Scientist: The target is a PBS lyase from Azospirillaceae: MPSTPLETSQSDLPCLDSLIGAAVAEMRRDDDRTPALLALQGMGTPAGLARILDLSRSPEPIRRRLAAVVLGHMHGPGQRGDERAFPEPACDALLRLLEDEDAGVMVEAIFALGHLGNRRCDPALAARRHHEDSHVRYAVAFALCGSTTPVAVEALLALMEDAYDQVRDWATTGIGQSTELDGPEIRAALLRRVDDEDVFTQVEAMHGLARRRDARVLPPLIRALSREHLMPHLFVDAAVAYLGLEEDADLTEADLMTRLRALLEGGMP

The starting design is a minibinder of 74 residues: GAKEELLEVLEQIFSIGESYAEEGRDDHAEKKKRVVDFARWIYDNDREVDDLPEADWEELLKSAEHLKLILRKL

Folding the sequences together gives this model.
């Protein structure tokens, strides 16, 4: 019995090639806005996937990087960008790209796996938590952010101690805010970050402890709210969380600080 | 100076975020919201921010550049 040939969208190939060329140019220029890339991500058809998988095997590293970025967000034409057309084939290709010789390809593959959020990839991601390139470690912290698998949590806890502040920021976000996991090890890790030299790491650590109602956050949180510059605003959400208030509460930093001080003093015998 | 650069980066962050919102990309919304809210506050209230030490401006700029890089890769 002869089989009916599968229809391929040959009319899409010149459009795909044009978008690929434009997206490569965007990547080379390091553009802030990437309309060609975004359009290419919206071409999640079987023909589009086949083309991007082929691109992921290109001898040119920049083309393999582009393929990784596309695979992280690929969606059907007319679909919203948060819908994934081919999540399992994308994950398989990205896992292969983790072994790429080019660090830029590896970094983009890690970011893309983070966007897909398939937790079966956590062991492969966590295995790279000690990579010599800080951009790789940064991508790992990003990609594992919000995972609760034991291997992901262990990697994030290690990355909270990273020498690079943006790695610590993402790792602290992942432990403190992105999950409900709790326990003495988690709280100790967050507490070590409340006086981090990076202000955003401080915010995530304090918010993480505040969500867990750990009173050890009260002294540093009160000090952060008492600062003379824009930094007090960053800590308002942590104060609101500790106090159990609605996020739309109409209280000043001074009002929040007063309430926090009362709790700290009321806990002293 | 660092203040002017920061305000430019904040505008770029808004612009990148708008392009992703049009495509329905809301990954890591809590982190994005925190930075966008901070960026909006500074942008709307720049006179109060003018009194910051230069080191604080440089730290905020470093953090904003970091977040712009993240948004561009999303």
């Amino acid at each position: 019995m002869p089989s009916t040939p599968l229809e391929t969208s040959q009319s899409d190939l010149p459009c795909l090639d044009s978008l690929i060329g434009a997206a490569v140019a965007e990547m080379r220029r390091d553009d802030d806005r990437t309309p060609a890339l975004l359009a290419l991500q919206g071409m999640g058809t079987p023909a589009g996937l086949a083309r991007i998988l082929d691109l992921s095997r290109s001898p040119e590293p920049i083309r393999r990087r582009l393929a990784a970025v596309v695979l992280g967000h690929m969606h059907g034409p007319g679909q919203r960008g948060d819908e994934r057309a081919f999540p399992e084939p994308a994950c398989d290709a990205l896992l292969r790209l983790l072994e790429d010789e080019d660090a830029g390809v590896m970094v983009e593959a890690i970011f893309a796996l983070g966007h897909l959020g398939n937790r079966r990839c956590d062991p492969a991601l966590a295995a790279r938590r000690h990579h010599e390139d800080s951009h790789v470690r940064y991508a790992v912290a990003f990609a594992l952010c919000g995972s609760t698998t034991p291997v992901a949590v262990e990697a994030l806890l290690a990355l909270m101690e990273d020498a690079y502040d943006q790695v610590r920021d993402w790792a602290t976000t992942g432990i403190g805010q992105s999950t409900e996991l709790d326990g003495p090890e988690i709280r100790a890790a967050l507490l070590r970050r409340v006086d981090d030299e990076d202000v955003f790491t401080q915010v995530e650590a304090m918010h993480g402890l505040a969500r867990r109602r750990d009173a050890r956050v009260l002294p540093p949180l009160i000090r952060a709210l008492s600062r003379e510059h824009l930094m007090p605003h960053l800590f308002v959400d942590a104060a609101v969380a500790y106090l159990g208030l609605e996020e739309d509460a109409d209280l000043t930093e001074a009002d929040l600080m007063t309430r926090l001080r009362a709790l700290l003093e009321g806990g002293m015998p | 100076g660092a203040k002017e650069e920061l305000l430019e980066v904040l505008e770029q962050i808004f612009s990148i975020g708008e392009s992703y919102a049009e495509e329905g990309r809301d990954d890591h919304a809590e982190k994005k919201k925190r930075v966008v809210d901070f960026a909006r506050w500074i942008y709307d209230n720049d006179r109060e921010v003018d009194d910051l030490p230069e080191a604080d401006w440089e730290e905020l700029l470093k953090s904003a550049e970091h977040l712009k890089l993240i948004l561009r890769k999303l």

How does it sit?

Colleague: Nothing here is measured in a lab; every structure and effect is a computer prediction. The binder's first helix lies against target D32, R33 and L38. Its second helix puts F38 against target F200 and L234, and W41 against target L230 and H233. Its third helix runs past the target's aromatic Y138, W170 and F111, while binder K68 and R72 pair with an acidic target loop.

Scientist: With that as the template, is binding tighter or looser after H28L/E30H/L74H?

Colleague: Neither, really, in the prediction, so the template stays. Binder loop residue 28 moves from target F142 to W170, and H30, in the second helix, hydrogen-bonds to target E204. At the binder's tail, H74 adds hydrogen bonds to target E108 and H115. The pose shifts, though, and binder R25 loses its bond to target Q41, so gains and losses may cancel.

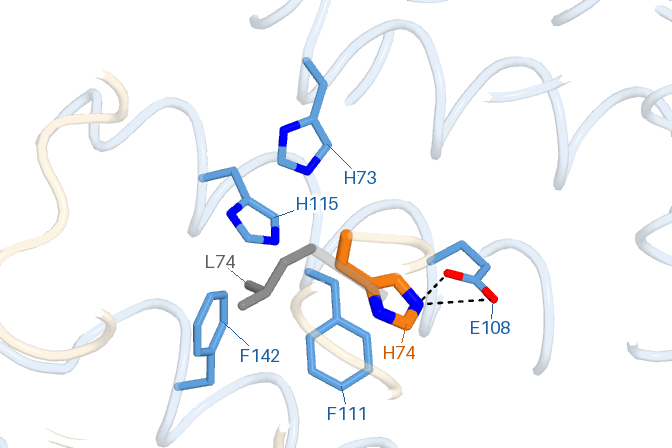
L74H beside target H73, E108, F111 and H115, with the old side chain gray, the new one orange and target residues blue. Dashes in these pictures mark polar contacts in a single prediction; the text counts only contacts that most of the models share.

Scientist: Would I70L be a step backward?

Colleague: No, the model has it standing still. In the third helix, isoleucine touches target Y138 and W170, while leucine keeps only W170. This aromatic surface seems to accept either hydrophobic shape.

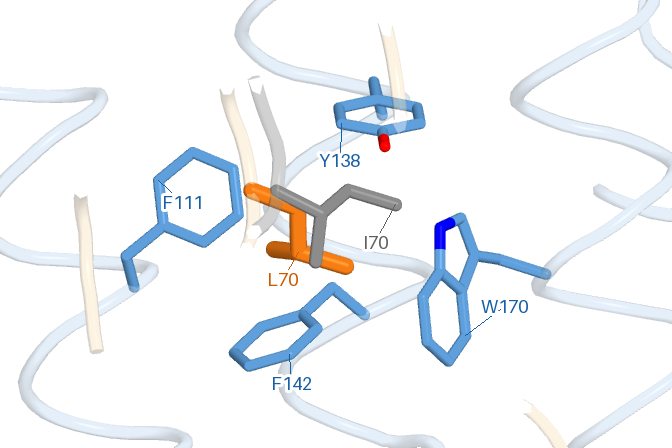
I70L among target F111, Y138, F142 and W170.

Scientist: Frankly, is R72E bad news for binding?

Colleague: No, the predicted news is neutral. The third-helix arginine forms salt bridges with target D30 and D32, and glutamate gives those up and sets a negative charge near D32. That looks costly, and the contacts don't explain why it is tolerated.

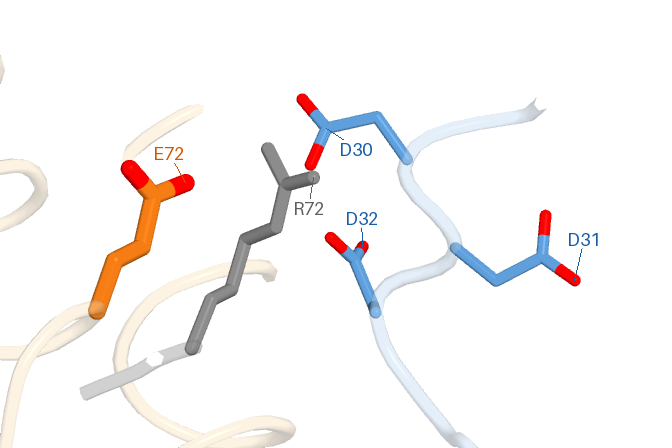
R72E beside target D30, D31 and D32.

Scientist: Tighter or looser with I16K?

Colleague: Neither, as modelled. The first-helix isoleucine rests against target D32. Lysine could in principle pair with that acid, but it hardly reaches it, which may be why the added charge brings nothing.

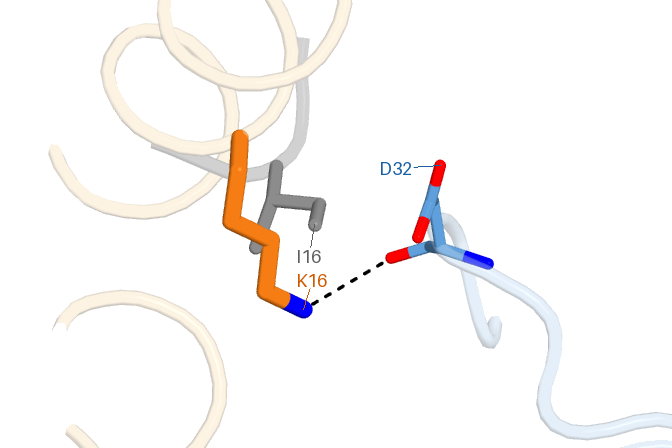
I16K near target D32.

Scientist: Does K62Y set the binder back?

Colleague: No, predicted binding holds level. This third-helix position trades a salt bridge to target D165 for a hydrogen bond and packing with the same residue, plausibly an even exchange.

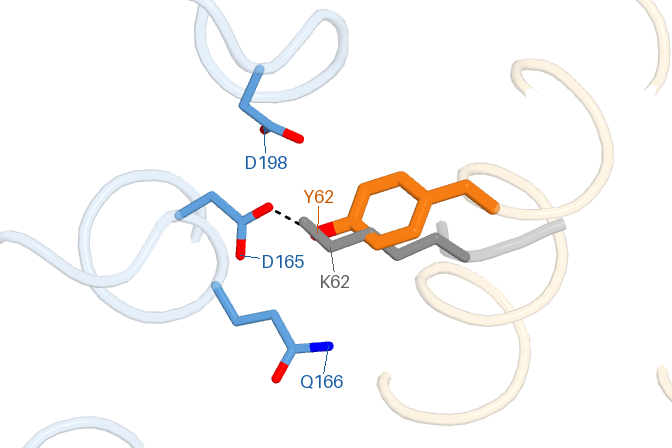
K62Y near target D165, Q166 and D198.

Scientist: Is R34E/E59M/L74Y bad news?

Colleague: No, this mutant is expected to bind about as well. In the second helix, residue 34 loses its salt bridges to target E204 and D237 and faces them with a like charge, though it hydrogen-bonds to target H207. In the third, M59 removes a negative charge near target D198, and the terminal Y74 makes a backbone hydrogen bond with target Q41. The replacements may offset one another. The starting design is still the template.

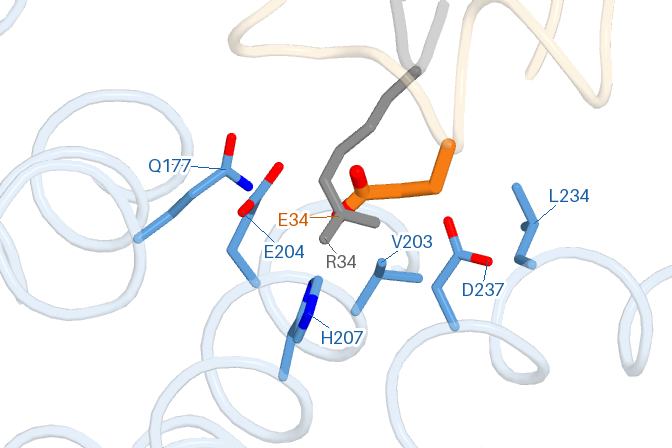
R34E among target Q177, E204, H207 and D237.

Scientist: Tighter or looser binding after F38D?

Colleague: Far tighter, by prediction, and this mutant becomes the template. The second-helix phenylalanine lies against target F200 and L234, whereas aspartate keeps only L234. The binder settles differently: its K31 gains a salt bridge to target E204, its W41 meets target M231, and its D56 meets target L230. Aspartate is an odd partner for a hydrophobic patch, so the benefit may come from removing a bulky ring and allowing the new pose.

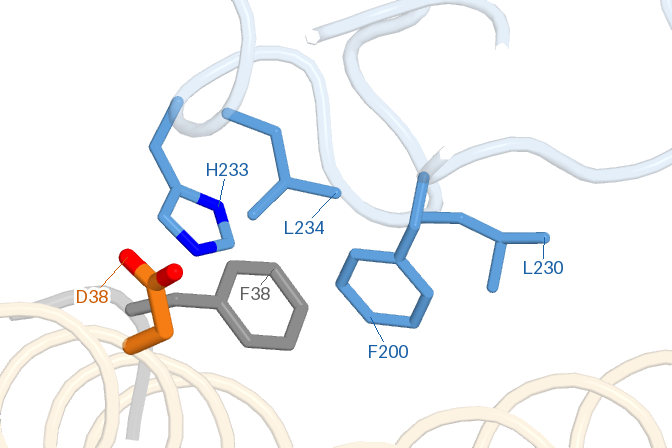
F38D near target F200, L230, H233 and L234.

Scientist: Would S15N be a step backward from there?

Colleague: No, more like standing still in the model. Serine and asparagine both hydrogen-bond from the first helix to target R33, and asparagine's extra packing there seems to add little. The template keeps serine.

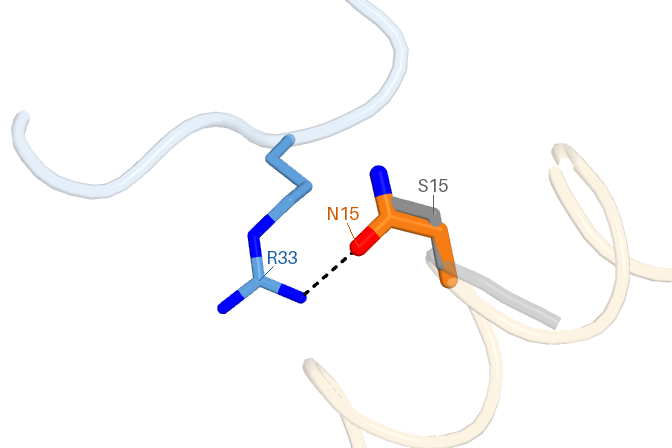
S15N beside target R33.

Scientist: Honestly, does E23I spell trouble?

Colleague: No, computed binding is about the same. At the end of the first helix, isoleucine keeps glutamate's contact with target L38 and adds packing and a backbone hydrogen bond with target G81. Elsewhere, binder K62 loses its salt bridge to target D165, perhaps offsetting that. It isn't carried forward.

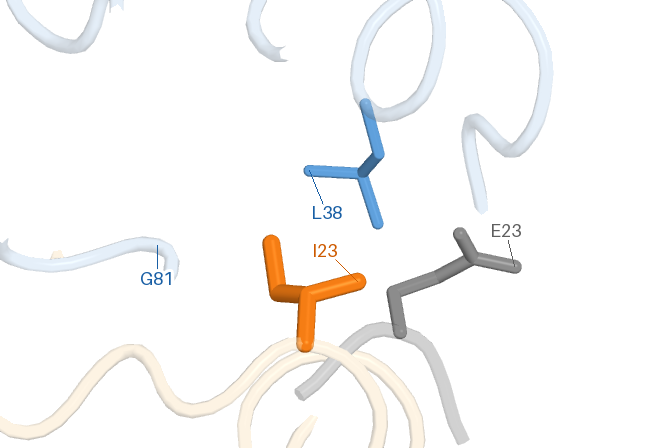
E23I near target L38 and G81.

Scientist: Is the grip tighter or looser after H66T?

Colleague: Far looser, the model predicts, so histidine stays. From the third helix, H66 fits against target Q166, D169 and F200 and hydrogen-bonds to D169. Threonine retains only F200. It is probably too short for a site where histidine can offer a ring to the aromatic neighbor and a polar nitrogen to the acid.

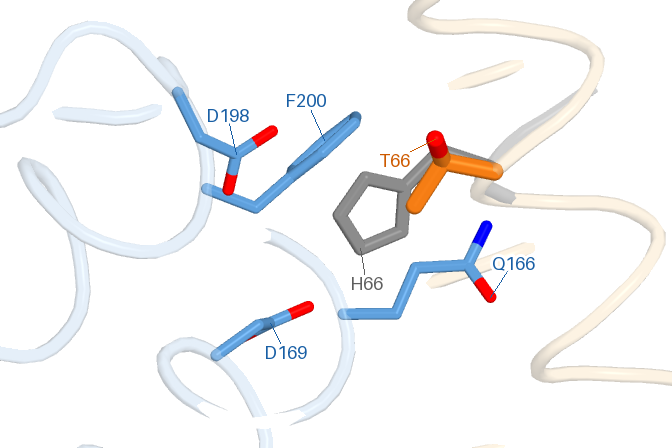
H66T among target Q166, D169, D198 and F200.

Scientist: Would E22W be a step backward?

Colleague: Yes, predicted binding worsens, and the template is unchanged. The first-helix glutamate forms a salt bridge with target R33. Tryptophan finds no lasting partner, and binder S15 also loses its backbone hydrogen bond to R33. The cost may come from this wider loosening around the arginine.

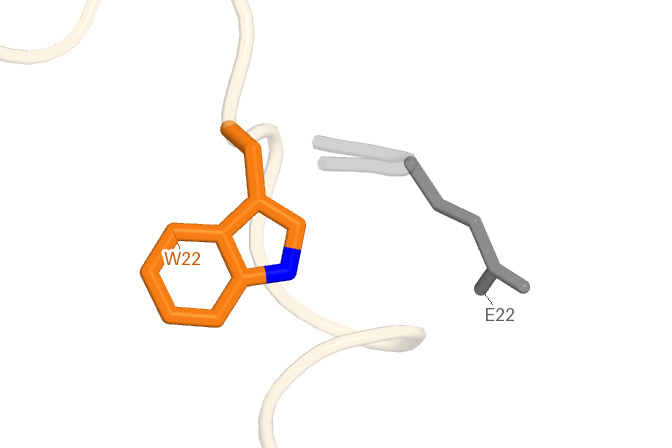
E22W, with the old binder laid onto the new pose and no target residue close enough to draw.

Scientist: Is D46Y bad news for binding?

Colleague: No, good news: predicted binding rises, and Y46 joins D38 in the template. Aspartate at this end of the second helix has no consistent contact with the target, while tyrosine hydrogen-bonds to the backbone of target L230, probably thanks to its longer reach. Binder D38 also picks up target H233, and binder R34 pairs with target D237, although the binder's loop around R25 loses some contacts.

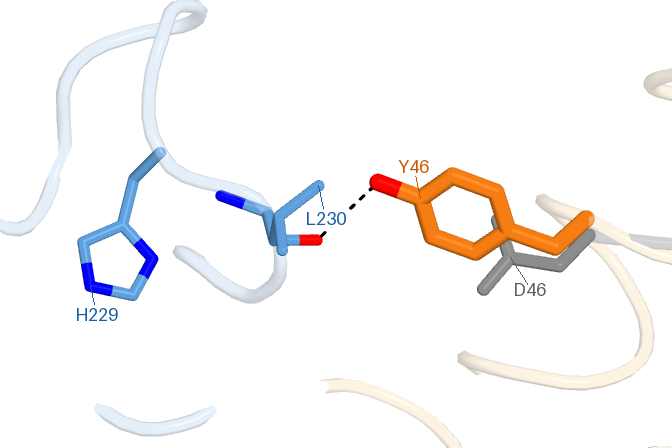
D46Y beside target H229 and L230.

Scientist: Tighter or looser after I16H/K31L/R72M?

Colleague: Looser, as computed, so the template stands. Binder H16 gains a hydrogen bond to target D32, but L31, in the second helix, trades a salt bridge with target E204 for contact with W170, and binder M72 abandons the salt bridges to target D30 and D32. Binder S15 also lets go of target R33. Earlier replacements at 16 and 72 are neutral, which casts suspicion on K31L, but those involve other side chains on another template, so the blame stays unassigned.

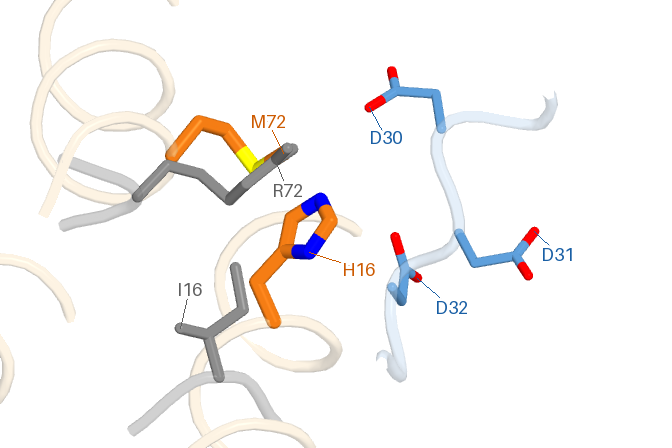
R72M and I16H beside target D30, D31 and D32.

Scientist: Would E23A/L69K/K73T move the binder backward?

Colleague: No, it is a predicted step forward, and all three replacements enter the template. Binder A23 still touches target L38. In the third helix, K69 keeps leucine's contact with target Y138 and adds hydrogen bonds to target Y164 and Q166. Binder T73 keeps lysine's contacts with target F111 and H115, nestles against Y138 and F142, and hydrogen-bonds to Y138. Binder R25 also bonds to target Q41 and H73. Combining packing with polar groups plausibly suits this tyrosine-bearing surface, but no replacement can be credited alone.

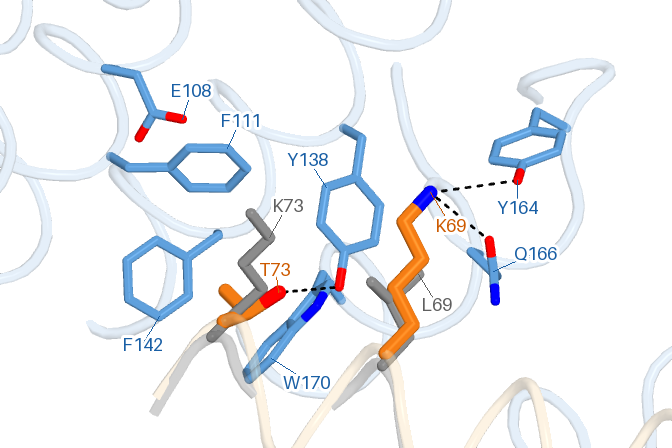
K73T and L69K among target F111, Y138, F142, Y164 and Q166.

Scientist: Plainly, is E22I bad news?

Colleague: No, the prediction is neutral, and glutamate stays. Isoleucine gives up the salt bridge and only grazes target R33. So losing that bridge probably doesn't explain E22W by itself; tryptophan's bulk may matter, though the templates differ.

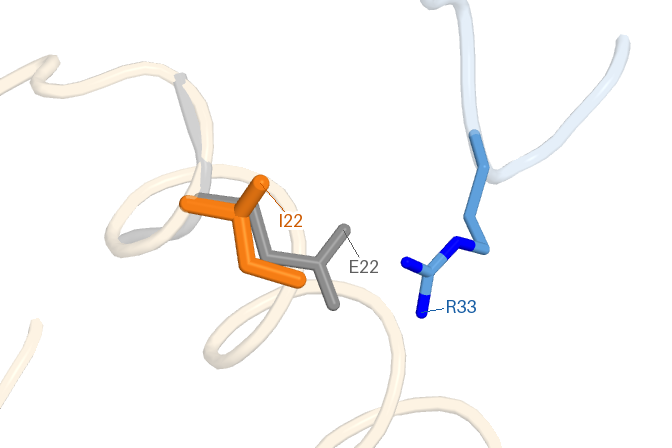
E22I near target R33.

Scientist: Which design comes out best overall?

Colleague: The one carrying E23A/F38D/D46Y/L69K/K73T. It is predicted to bind far better than the start, and its interface is modelled with confidence. Its sequence is: GAKEELLEVLEQIFSIGESYAEAGRDDHAEKKKRVVDDARWIYDNYREVDDLPEADWEELLKSAEHLKKILRTL

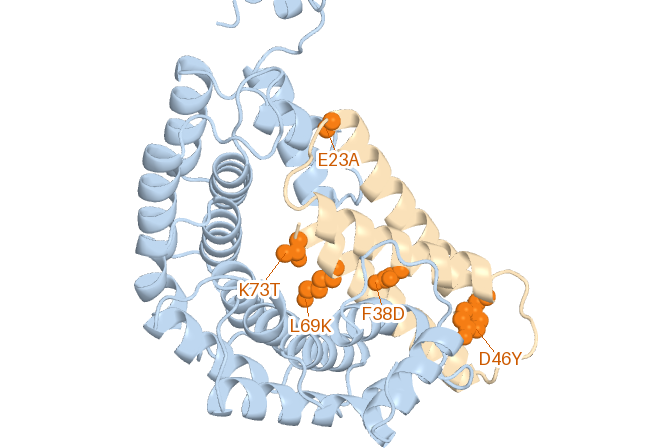
The final complex, with the target pale blue, the binder pale orange and side chains that differ from the start as orange spheres.

Scientist: So what does this target want from a binder?

Colleague: The predictions favor a second helix seated against the target stretch from L230 to L234, with aspartate rather than phenylalanine at binder position 38 and a tyrosine at 46 that reaches the target backbone. On the third helix, they favor side chains that both pack and hydrogen-bond: histidine at 66 against target D169 and F200, and lysine at 69 with threonine at 73 around target Y138, a pair supported only together with E23A.

They argue against shortening binder H66 to threonine, placing tryptophan at 22, or combining I16H/K31L/R72M. Binder positions 15, 16, 23, 62, 70 and 72 each tolerate the single replacement tried, and the salt bridges from 22, 62 and 72 can each be lost with little predicted cost. The modelled interface seems to depend more on how the second and third helices fit than on any one of those charge pairs.